Target, the YjbR protein from Actinomycetes: MATSAHVRTIALGLPETEERTTWNQPTFRVQGKIFCWLTEDGAAAGVKVNKAERTELIAADPEKFFHTEHDTRYNVVQIRLDRIDQDELAELVRDAWQATAPARLRSSLEQ

Starting antibody Fv: VH: EVQLLESGGGLVQPGGSLRLSCAASGLTLSSSPMTWVRQAPGKGLEWVSGISVSGINTYYADSVKGRFTISRDNSKNTLYLQMNSLRAEDTAVYYCAKLGFLDFGGDYWGQGTLVTVSS VL: DIQMTQSPSSLSASVGDRVTITCRSSQGIYDYLAWYQQKPEKAPQSLIYAADKLQSGVPSRFSGSGSGTDFTLTISNLQPEDFATYYCQQLANAQGTFGGGTKVEIK

Modelled complex:
């Protein structure tokens, strides 16, 4: 089971990642670009992911992955933190960072 | 099929009060921050107020601070703007807007409701 | 407060033209900028979010660029339905300030 503290630890461990709160929701950004955020109540996290992967994640586990109708238009998926383990969460957060970060930073993350 | 529908506008004397409502259908308001934006006749867009997802954090333009109160009732899928001590310069079409993802601005807008403050 | 300076305030153009509209912020706002189109007596509609991302359903002739303080909306191959007023909005803080608008008129 994961928590908002785990999201914060994972995201802030990534190169040049900073936390900025927008609309009372913590967001995690690389060079100002958001790749991950926490919902206001801390029960879910969002990550950047293309729409095809979002569809596959939700189909595979709709109790863990979801999107709102608001999210439909964006390349994001939300994760219920009490339904995901920390290793899977870390993988998703890192993938979102890699999809967002400039090329020079991606080579520094050896995985 | 997504709709935001404002209501409650009308003619009011200076110093009066109005309550605007914004009802949503085809979407759930509880998933995003909401905002009110106004446009005086022949003028540009002016941000008025914003409210966080939970409703705990509220924000106001200096021109309305202390006079206007934004609120939301997520169980009724409705956003409100209580406007007190109205002035002639508050005359405008008032739009509610559902913000896009966090910093992405309004991606759904209502049709607007006209507020006229005149003697 | 973050001030947004939008220019020009109006321009005239013909169908098929390429037009460029600029917004400048009084301080750095990364890519926290949105662009809107508004036709007379209608609500604004989203065109661009995060400075350069096209909103769903918006034609590819619209594009946004810039980061920091200087931002540009470009309309290539202007169409009759593109004659409207355009606004930028900064979203770096909760007081999302709009630019003054740019009216695009048919020549």
């Amino acid at each position: 089971m994961a928590t908002s503290a785990h999201v914060r630890t994972i995201a802030l461990g990534l190169p040049e990642t900073e936390e900025r709160t927008t609309w009372n929701q913590p967001t995690f950004r690389v060079q100002g670009k958001i790749f991950c955020w926490l919902t206001e109540d801390g029960a879910a996290a969002g990550v950047k992911v293309n729409k095809a992967e979002r569809t596959e994640l939700i189909a595979a586990d709709p109790e863990k992955f979801f999107h709102t109708e608001h999210d439909t238009r964006y390349n994001v998926v939300q994760i219920r933190l009490d339904r995901i383990d920390q290793d899977e969460l870390a993988e998703l957060v890192r993938d979102a960072w890699q999809a967002t970060a400039p090329a020079r930073l991606r080579s520094s993350l050896e995985q | 099929e997504v709709q935001l529908l404002e209501s409650g506008g009308g003619l009011v004397q200076p110093g009066g009060s109005l309550r605007l409502s914004c009802a949503a259908s085809g979407l759930t308001l509880s998933s995003s921050p909401m905002t009110w934006v106004r446009q005086a006749p022949g003028k540009g867009l002016e941000w008025v107020s914003g409210i966080s997802v939970s409703g705990i954090n509220t924000y106001y333009a200096d021109s309305v601070k202390g006079r206007f109160t934004i609120s939301r009732d997520n169980s009724k899928n409705t956003l409100y703007l209580q406007m007190n001590s109205l002035r002639a310069e508050d005359t405008a079409v008032y739009y509610c807007a559902k913000l896009g993802f966090l910093d992405f601005g309004g991606d759904y807008w209502g049709q607007g409701t006209l507020v006229t403050v005149s003697s | 407060d973050i001030q947004m300076t939008q220019s020009p305030s109006s321009l005239s153009a013909s169908v098929g033209d390429r037009v460029t509209i600029t917004c400048r912020s009084s301080q750095g706002i990364y890519d926290y900028l949105a662009w809107y189109q508004q036709k007379p007596e209608k609500a604004p509609q989203s065109l661009i979010y995060a400075a350069d991302k096209l909103q769903s359903g918006v034609p590819s002739r619209f594009s946004g660029s810039g980061s920091g303080t200087d931002f540009t909306l470009t309309i290539s191959n202007l169409q009759p339905e593109d004659f409207a007023t355009y606004y930028c909005q900064q979203l770096a803080n909760a007081q999302g300030t709009f630019g003054g608008g740019t009216k695009v008129e048919i020549k």

The site combines strand residues, including Arg20, Arg29, Lys33, Ile34 and Trp37, with loops carrying Trp23, Asn24, Glu40 and the stretch from Thr68 to Tyr74. Antibody residues are marked VH or VL and numbered sequentially along each chain; unmarked residues are the target's. All structures and binding effects here are computed estimates, not measurements. Each mutant is built on the incumbent, the best design so far, and compared with it.

With aspartate in place of VH Gly100, the Fv is predicted to grip worse. The glycine only grazes His70 and Tyr74, and the mutant has no reliable pose. A charged side chain may be hard to accommodate in this version of CDR-H3.

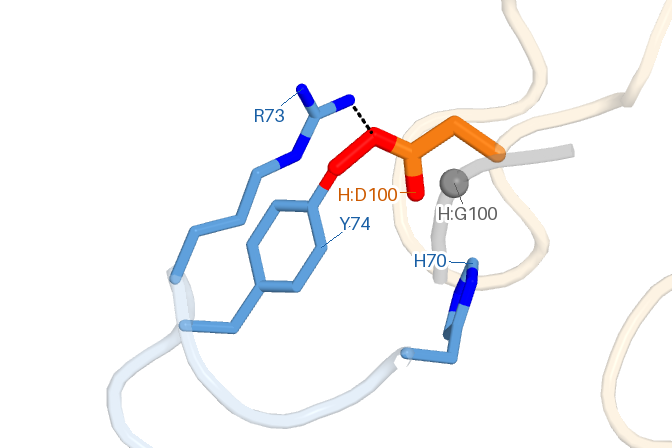
Aspartate in place of VH Gly100 near His70, Arg73 and Tyr74, with the old side chain gray, the new one orange and target residues blue. In every panel, a dashed line is a polar contact in that particular model; the description keeps to bonds found in a majority of the models.

The mutant with threonine in place of VH Lys98, arginine in place of VL Tyr30 and tyrosine in place of VL Gln55 is probably the weaker binder. The old lysine hydrogen-bonds to His70, the tyrosine rests on Gly32 and the glutamine brushes Arg73. Losing either of the first two contacts could hurt, but the mutant's placement is too uncertain to tell.

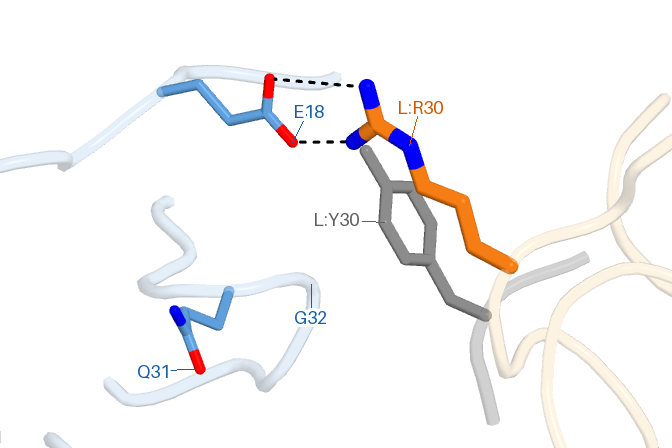
Arginine in place of VL Tyr30, with Glu18, Gln31 and Gly32.

Leucine in place of VH Ile51 plus aspartate in place of VH Asn57 gives a weaker predicted binder. The isoleucine hardly reaches Trp23, while the asparagine lies against Asn24. No dependable pose emerges, though a new negative charge near Glu40 is one suspect.

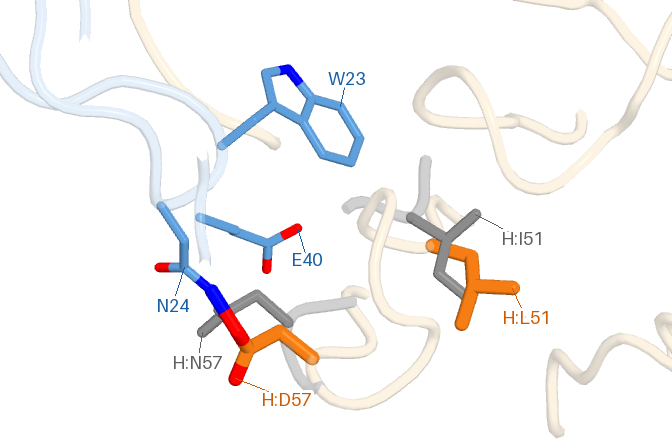
Aspartate in place of VH Asn57 and leucine in place of VH Ile51, with Trp23, Asn24 and Glu40.

With histidine in place of VH Ser52, the modelled grip is worse. The serine hydrogen-bonds to Glu40, and a ring may be too bulky to do the same, although the mutant cannot be placed with confidence.

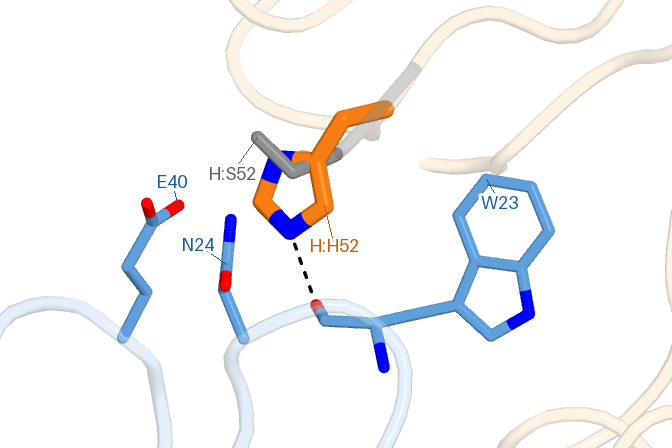
Histidine in place of VH Ser52, with Trp23, Asn24 and Glu40.

Valine in place of VL Ala94 probably makes the stronger binder. Alanine just skims Trp23, whereas valine packs against it, and VH Thr35 joins in. The extra methyl groups presumably help enclose the greasy indole ring. This mutant becomes the incumbent.

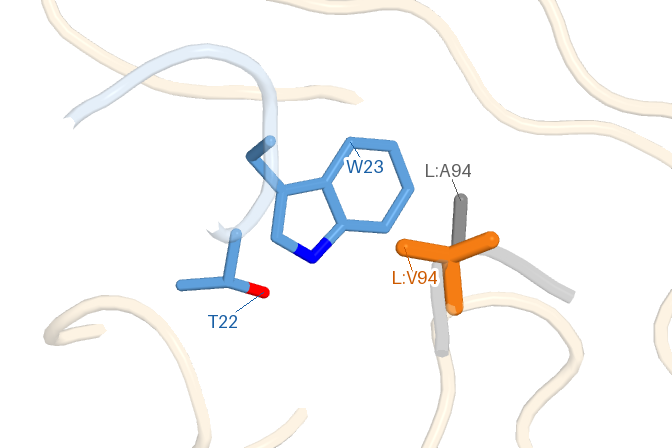
Valine in place of VL Ala94, with Thr22 and Trp23.

Histidine in place of VL Tyr32 yields an equally effective binder in the prediction. It keeps the hydrogen bonds to Arg29 and the Gly32 backbone but loses the packing on both, while VL Asp31 gains packing on Lys33. A smaller polar ring seems adequate, but the tyrosine stays.

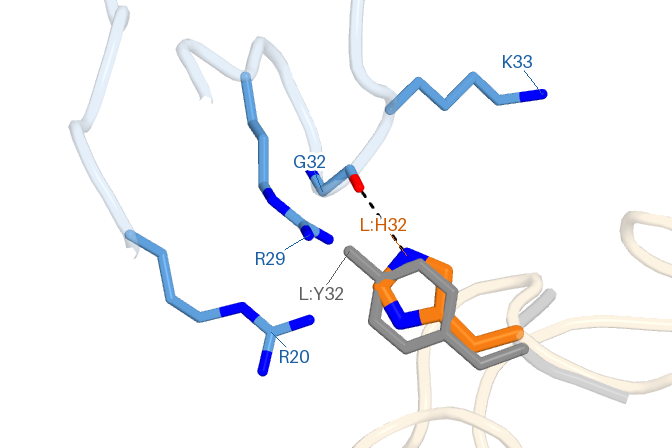
Histidine in place of VL Tyr32, with Arg20, Arg29, Gly32 and Lys33.

With asparagine in place of VH Ser31, glycine in place of VH Ile56 and tyrosine in place of VL Ala92, the Fv is expected to grip better. The asparagine settles on Thr68, where serine only skirted His70. The tyrosine keeps the backbone hydrogen bond to Arg20 and adds packing, as aromatic rings often do with arginine. Neither residue at VH 56 makes steady contact, and VH Leu102 trades packing on Gln25 for a backbone bond to Trp23. The credit cannot be divided, and all three swaps carry forward.

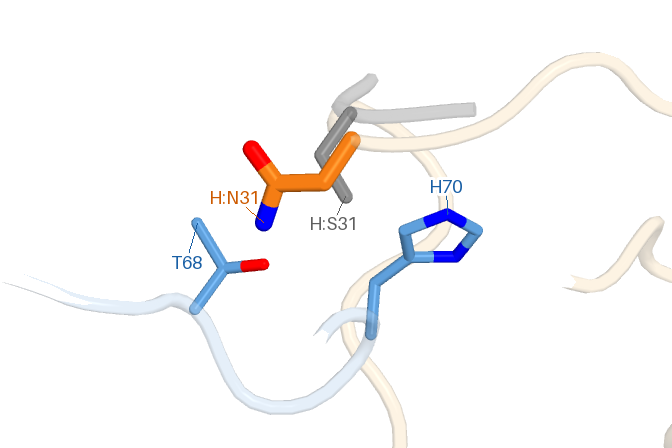
Asparagine in place of VH Ser31, with Thr68 and His70.

The mutant with isoleucine in place of VH Gly50 and glutamine in place of VH Asn57 is probably much the weaker binder. The glycine sits at the edge of Trp23, and the asparagine both packs and hydrogen-bonds with Asn24. Two larger side chains may crowd that loop, but there is no trustworthy pose to check.

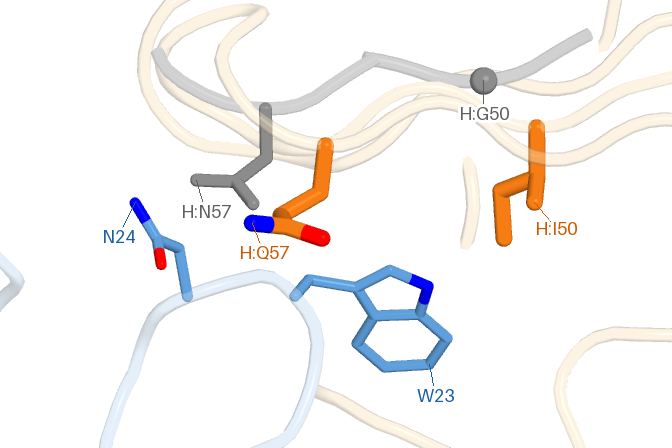
Glutamine in place of VH Asn57 and isoleucine in place of VH Gly50, with Trp23 and Asn24.

Threonine in place of VH Asn31, glutamate in place of VH Ser52 and aspartate in place of VH Asn57 make a far weaker predicted binder. The incumbent uses these positions to touch Thr68, brush Glu40 and bond to Asn24. The mutant finds no convincing pose, plausibly because it brings two carboxylates toward Glu40.

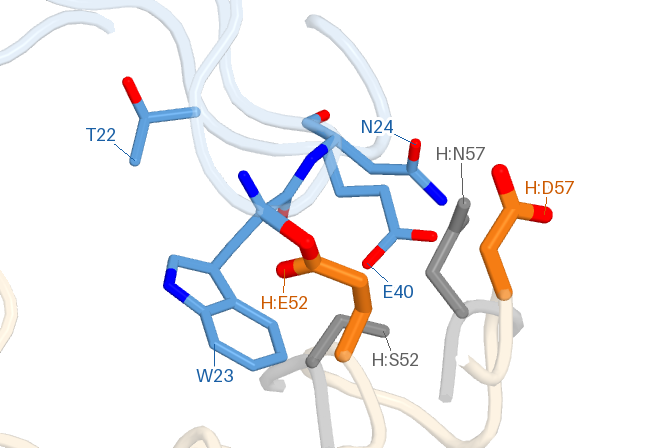
Glutamate in place of VH Ser52 and aspartate in place of VH Asn57, with Thr22, Trp23, Asn24 and Glu40.

With aspartate in place of VH Ser54 and serine in place of VH Leu99, the computed grip is far worse. The original serine hydrogen-bonds to Glu40 through both backbone and side chain, and the leucine covers Trp23. The pose is unresolved; either charge repulsion or lost hydrophobic cover could be responsible.

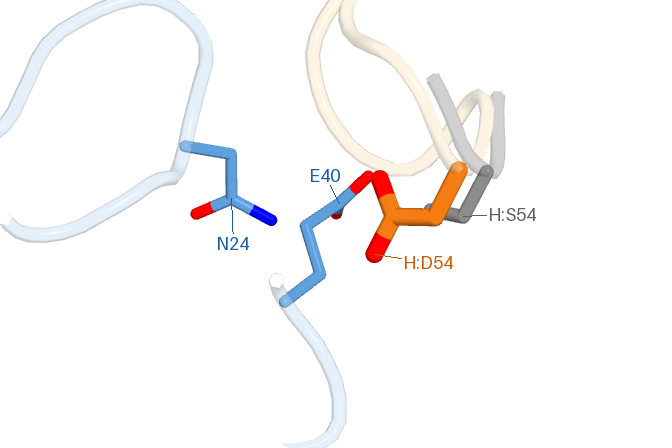
Aspartate in place of VH Ser54, with Asn24 and Glu40, the mutant overlaid on the incumbent's pose.

The mutant with alanine in place of VH Gly106 and aspartate in place of VL Gln55 is probably the stronger binder. Glutamine hardly touches Arg73 and Tyr74, but aspartate forms a salt bridge with Arg73. VH 106 has no steady contact before or after. Hydrogen bonds from VH Asp107 and VH Tyr108 to Arg73 disappear, as does the one from VH Leu102 to Trp23. The charge pair is the likeliest benefit, though it is not tested alone, and both swaps are kept.

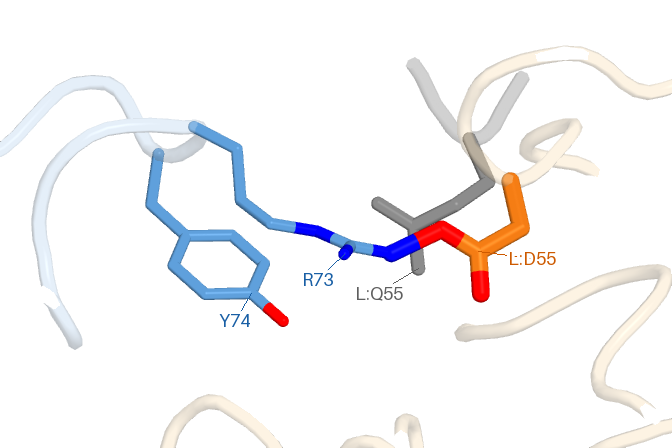
Aspartate in place of VL Gln55, with Arg73 and Tyr74.

Aspartate in place of VH Gly100, tried on this incumbent, gives a stronger predicted binder and is kept. The pose shifts: the glycine's backbone bond to His70 gives way to packing on Arg73 and Tyr74. VH Asp103 leaves Thr22 to form a salt bridge with Arg73 and a hydrogen bond to Tyr74. VH Leu102 replaces VH Phe101 against Tyr74, and VH Lys98 lets go of His70. The same swap lost on the starting design, so the intervening changes presumably make this arrangement accessible.

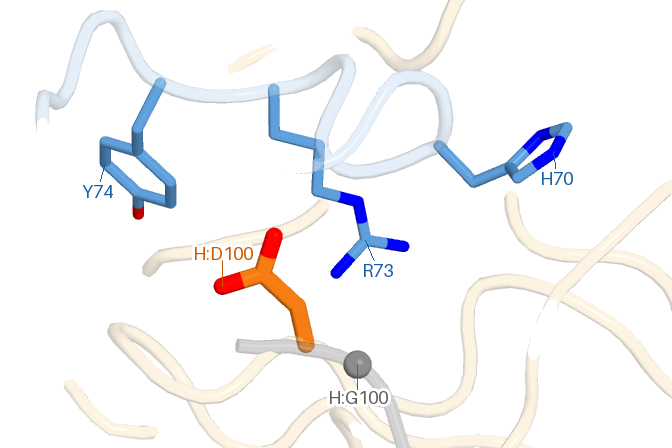
Aspartate in place of VH Gly100, with His70, Arg73 and Tyr74.

With alanine in place of VH Asn57, alanine in place of VH Gly105 and valine in place of VH Asp107, the modelled grip improves. VH Ala57 still packs on Asn24 but drops the hydrogen bond, while VH Tyr59 gains one to that residue's backbone. VH Ala105 makes a backbone bond to Arg73, which glycine only brushed, and the valine remains peripheral. VH Asn31 adds contacts with the Thr68 backbone and Glu69, while VL Ser46 loses its bond to Arg73. All three swaps carry forward, so the asparagine's bond to Asn24 looks dispensable.

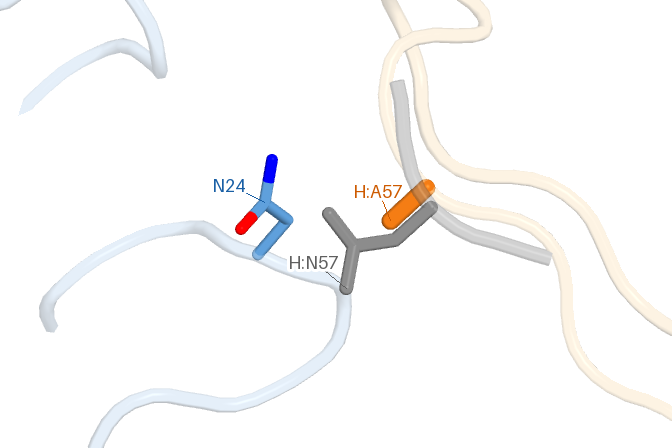
Alanine in place of VH Asn57, with Asn24.

The mutant with asparagine in place of VH Asp103, phenylalanine in place of VH Tyr108 and leucine in place of VL Tyr92 is probably the weaker binder. The neutral asparagine loses the Arg73 salt bridge and the Tyr74 contacts, although VH Asp100 switches from Thr72 to pair with Arg73. VH 108 and VH Lys98 both part from Asp71. Leucine preserves the contacts with Arg20, which points to the VH swaps as the likelier cause.

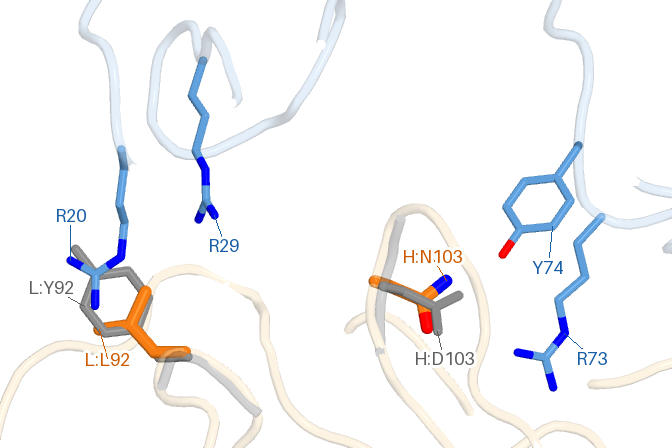
Leucine in place of VL Tyr92 and asparagine in place of VH Asp103, with Arg20, Arg29, Arg73 and Tyr74.

Methionine in place of VH Pro33, tyrosine in place of VH Val53 and glutamate in place of VL Tyr32 make a much weaker predicted binder. Methionine still lies on Trp23, tyrosine keeps the backbone bond to Glu40, and glutamate exchanges the bond to Gly32 for a salt bridge with Arg29. VH Phe101 and VH Ser54 gain packing, but VH Asn31 loses Thr68 and Glu69. Removing the proline may unsettle CDR-H1, though the contacts do not really explain so large a drop.

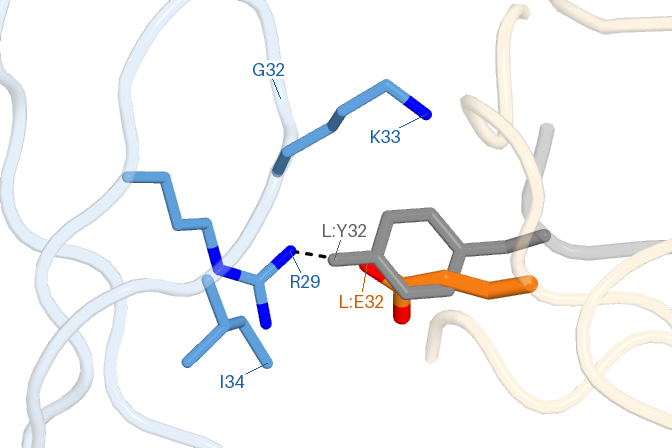
Glutamate in place of VL Tyr32, with Arg29, Gly32, Lys33 and Ile34.

The best design overall, predicted to bind far better than the start and with a confident interface, is this incumbent: VH: EVQLLESGGGLVQPGGSLRLSCAASGLTLSNSPMTWVRQAPGKGLEWVSGISVSGGATYYADSVKGRFTISRDNSKNTLYLQMNSLRAEDTAVYYCAKLDFLDFAAVYWGQGTLVTVSS VL: DIQMTQSPSSLSASVGDRVTITCRSSQGIYDYLAWYQQKPEKAPQSLIYAADKLDSGVPSRFSGSGSGTDFTLTISNLQPEDFATYYCQQLYNVQGTFGGGTKVEIK

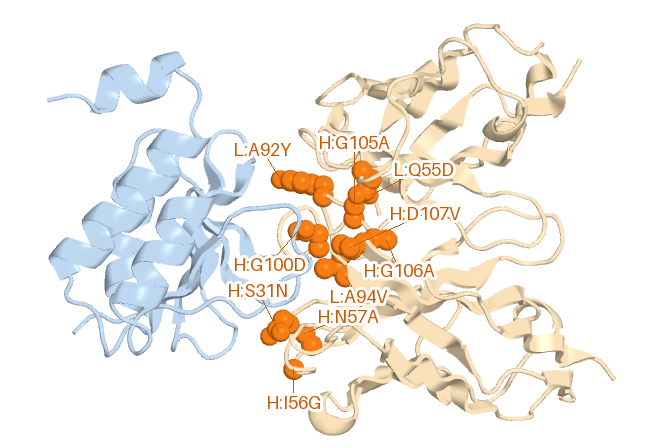
The final complex, with the target pale blue, the Fv pale orange and side chains that differ from the start as orange spheres.

The predictions favor hydrophobic cover for Trp23, from VH Pro33, VH Leu99, VH Phe104 and VL Val94, with VH Phe101 and VH Leu102 over the patch formed by Ile34 and Trp37. They favor acids facing Arg73, at VL 55 and VH 103, and aspartate at VH 100 only in a suitable background. Small hydrogen-bond donors at VH 52 and VH 54 serve Glu40, and VH Lys98 pairs with Glu69 and Asp71. At the edges, VH Asn31 meets Thr68, VL Tyr92 lies on Arg20 and VL Asp31 pairs with Lys33.

They argue against bulk at VH 52 and, on the weaker evidence of combined swaps, against acids or larger side chains in CDR-H2 near Trp23, Asn24 and Glu40, and against neutralizing VH Asp103.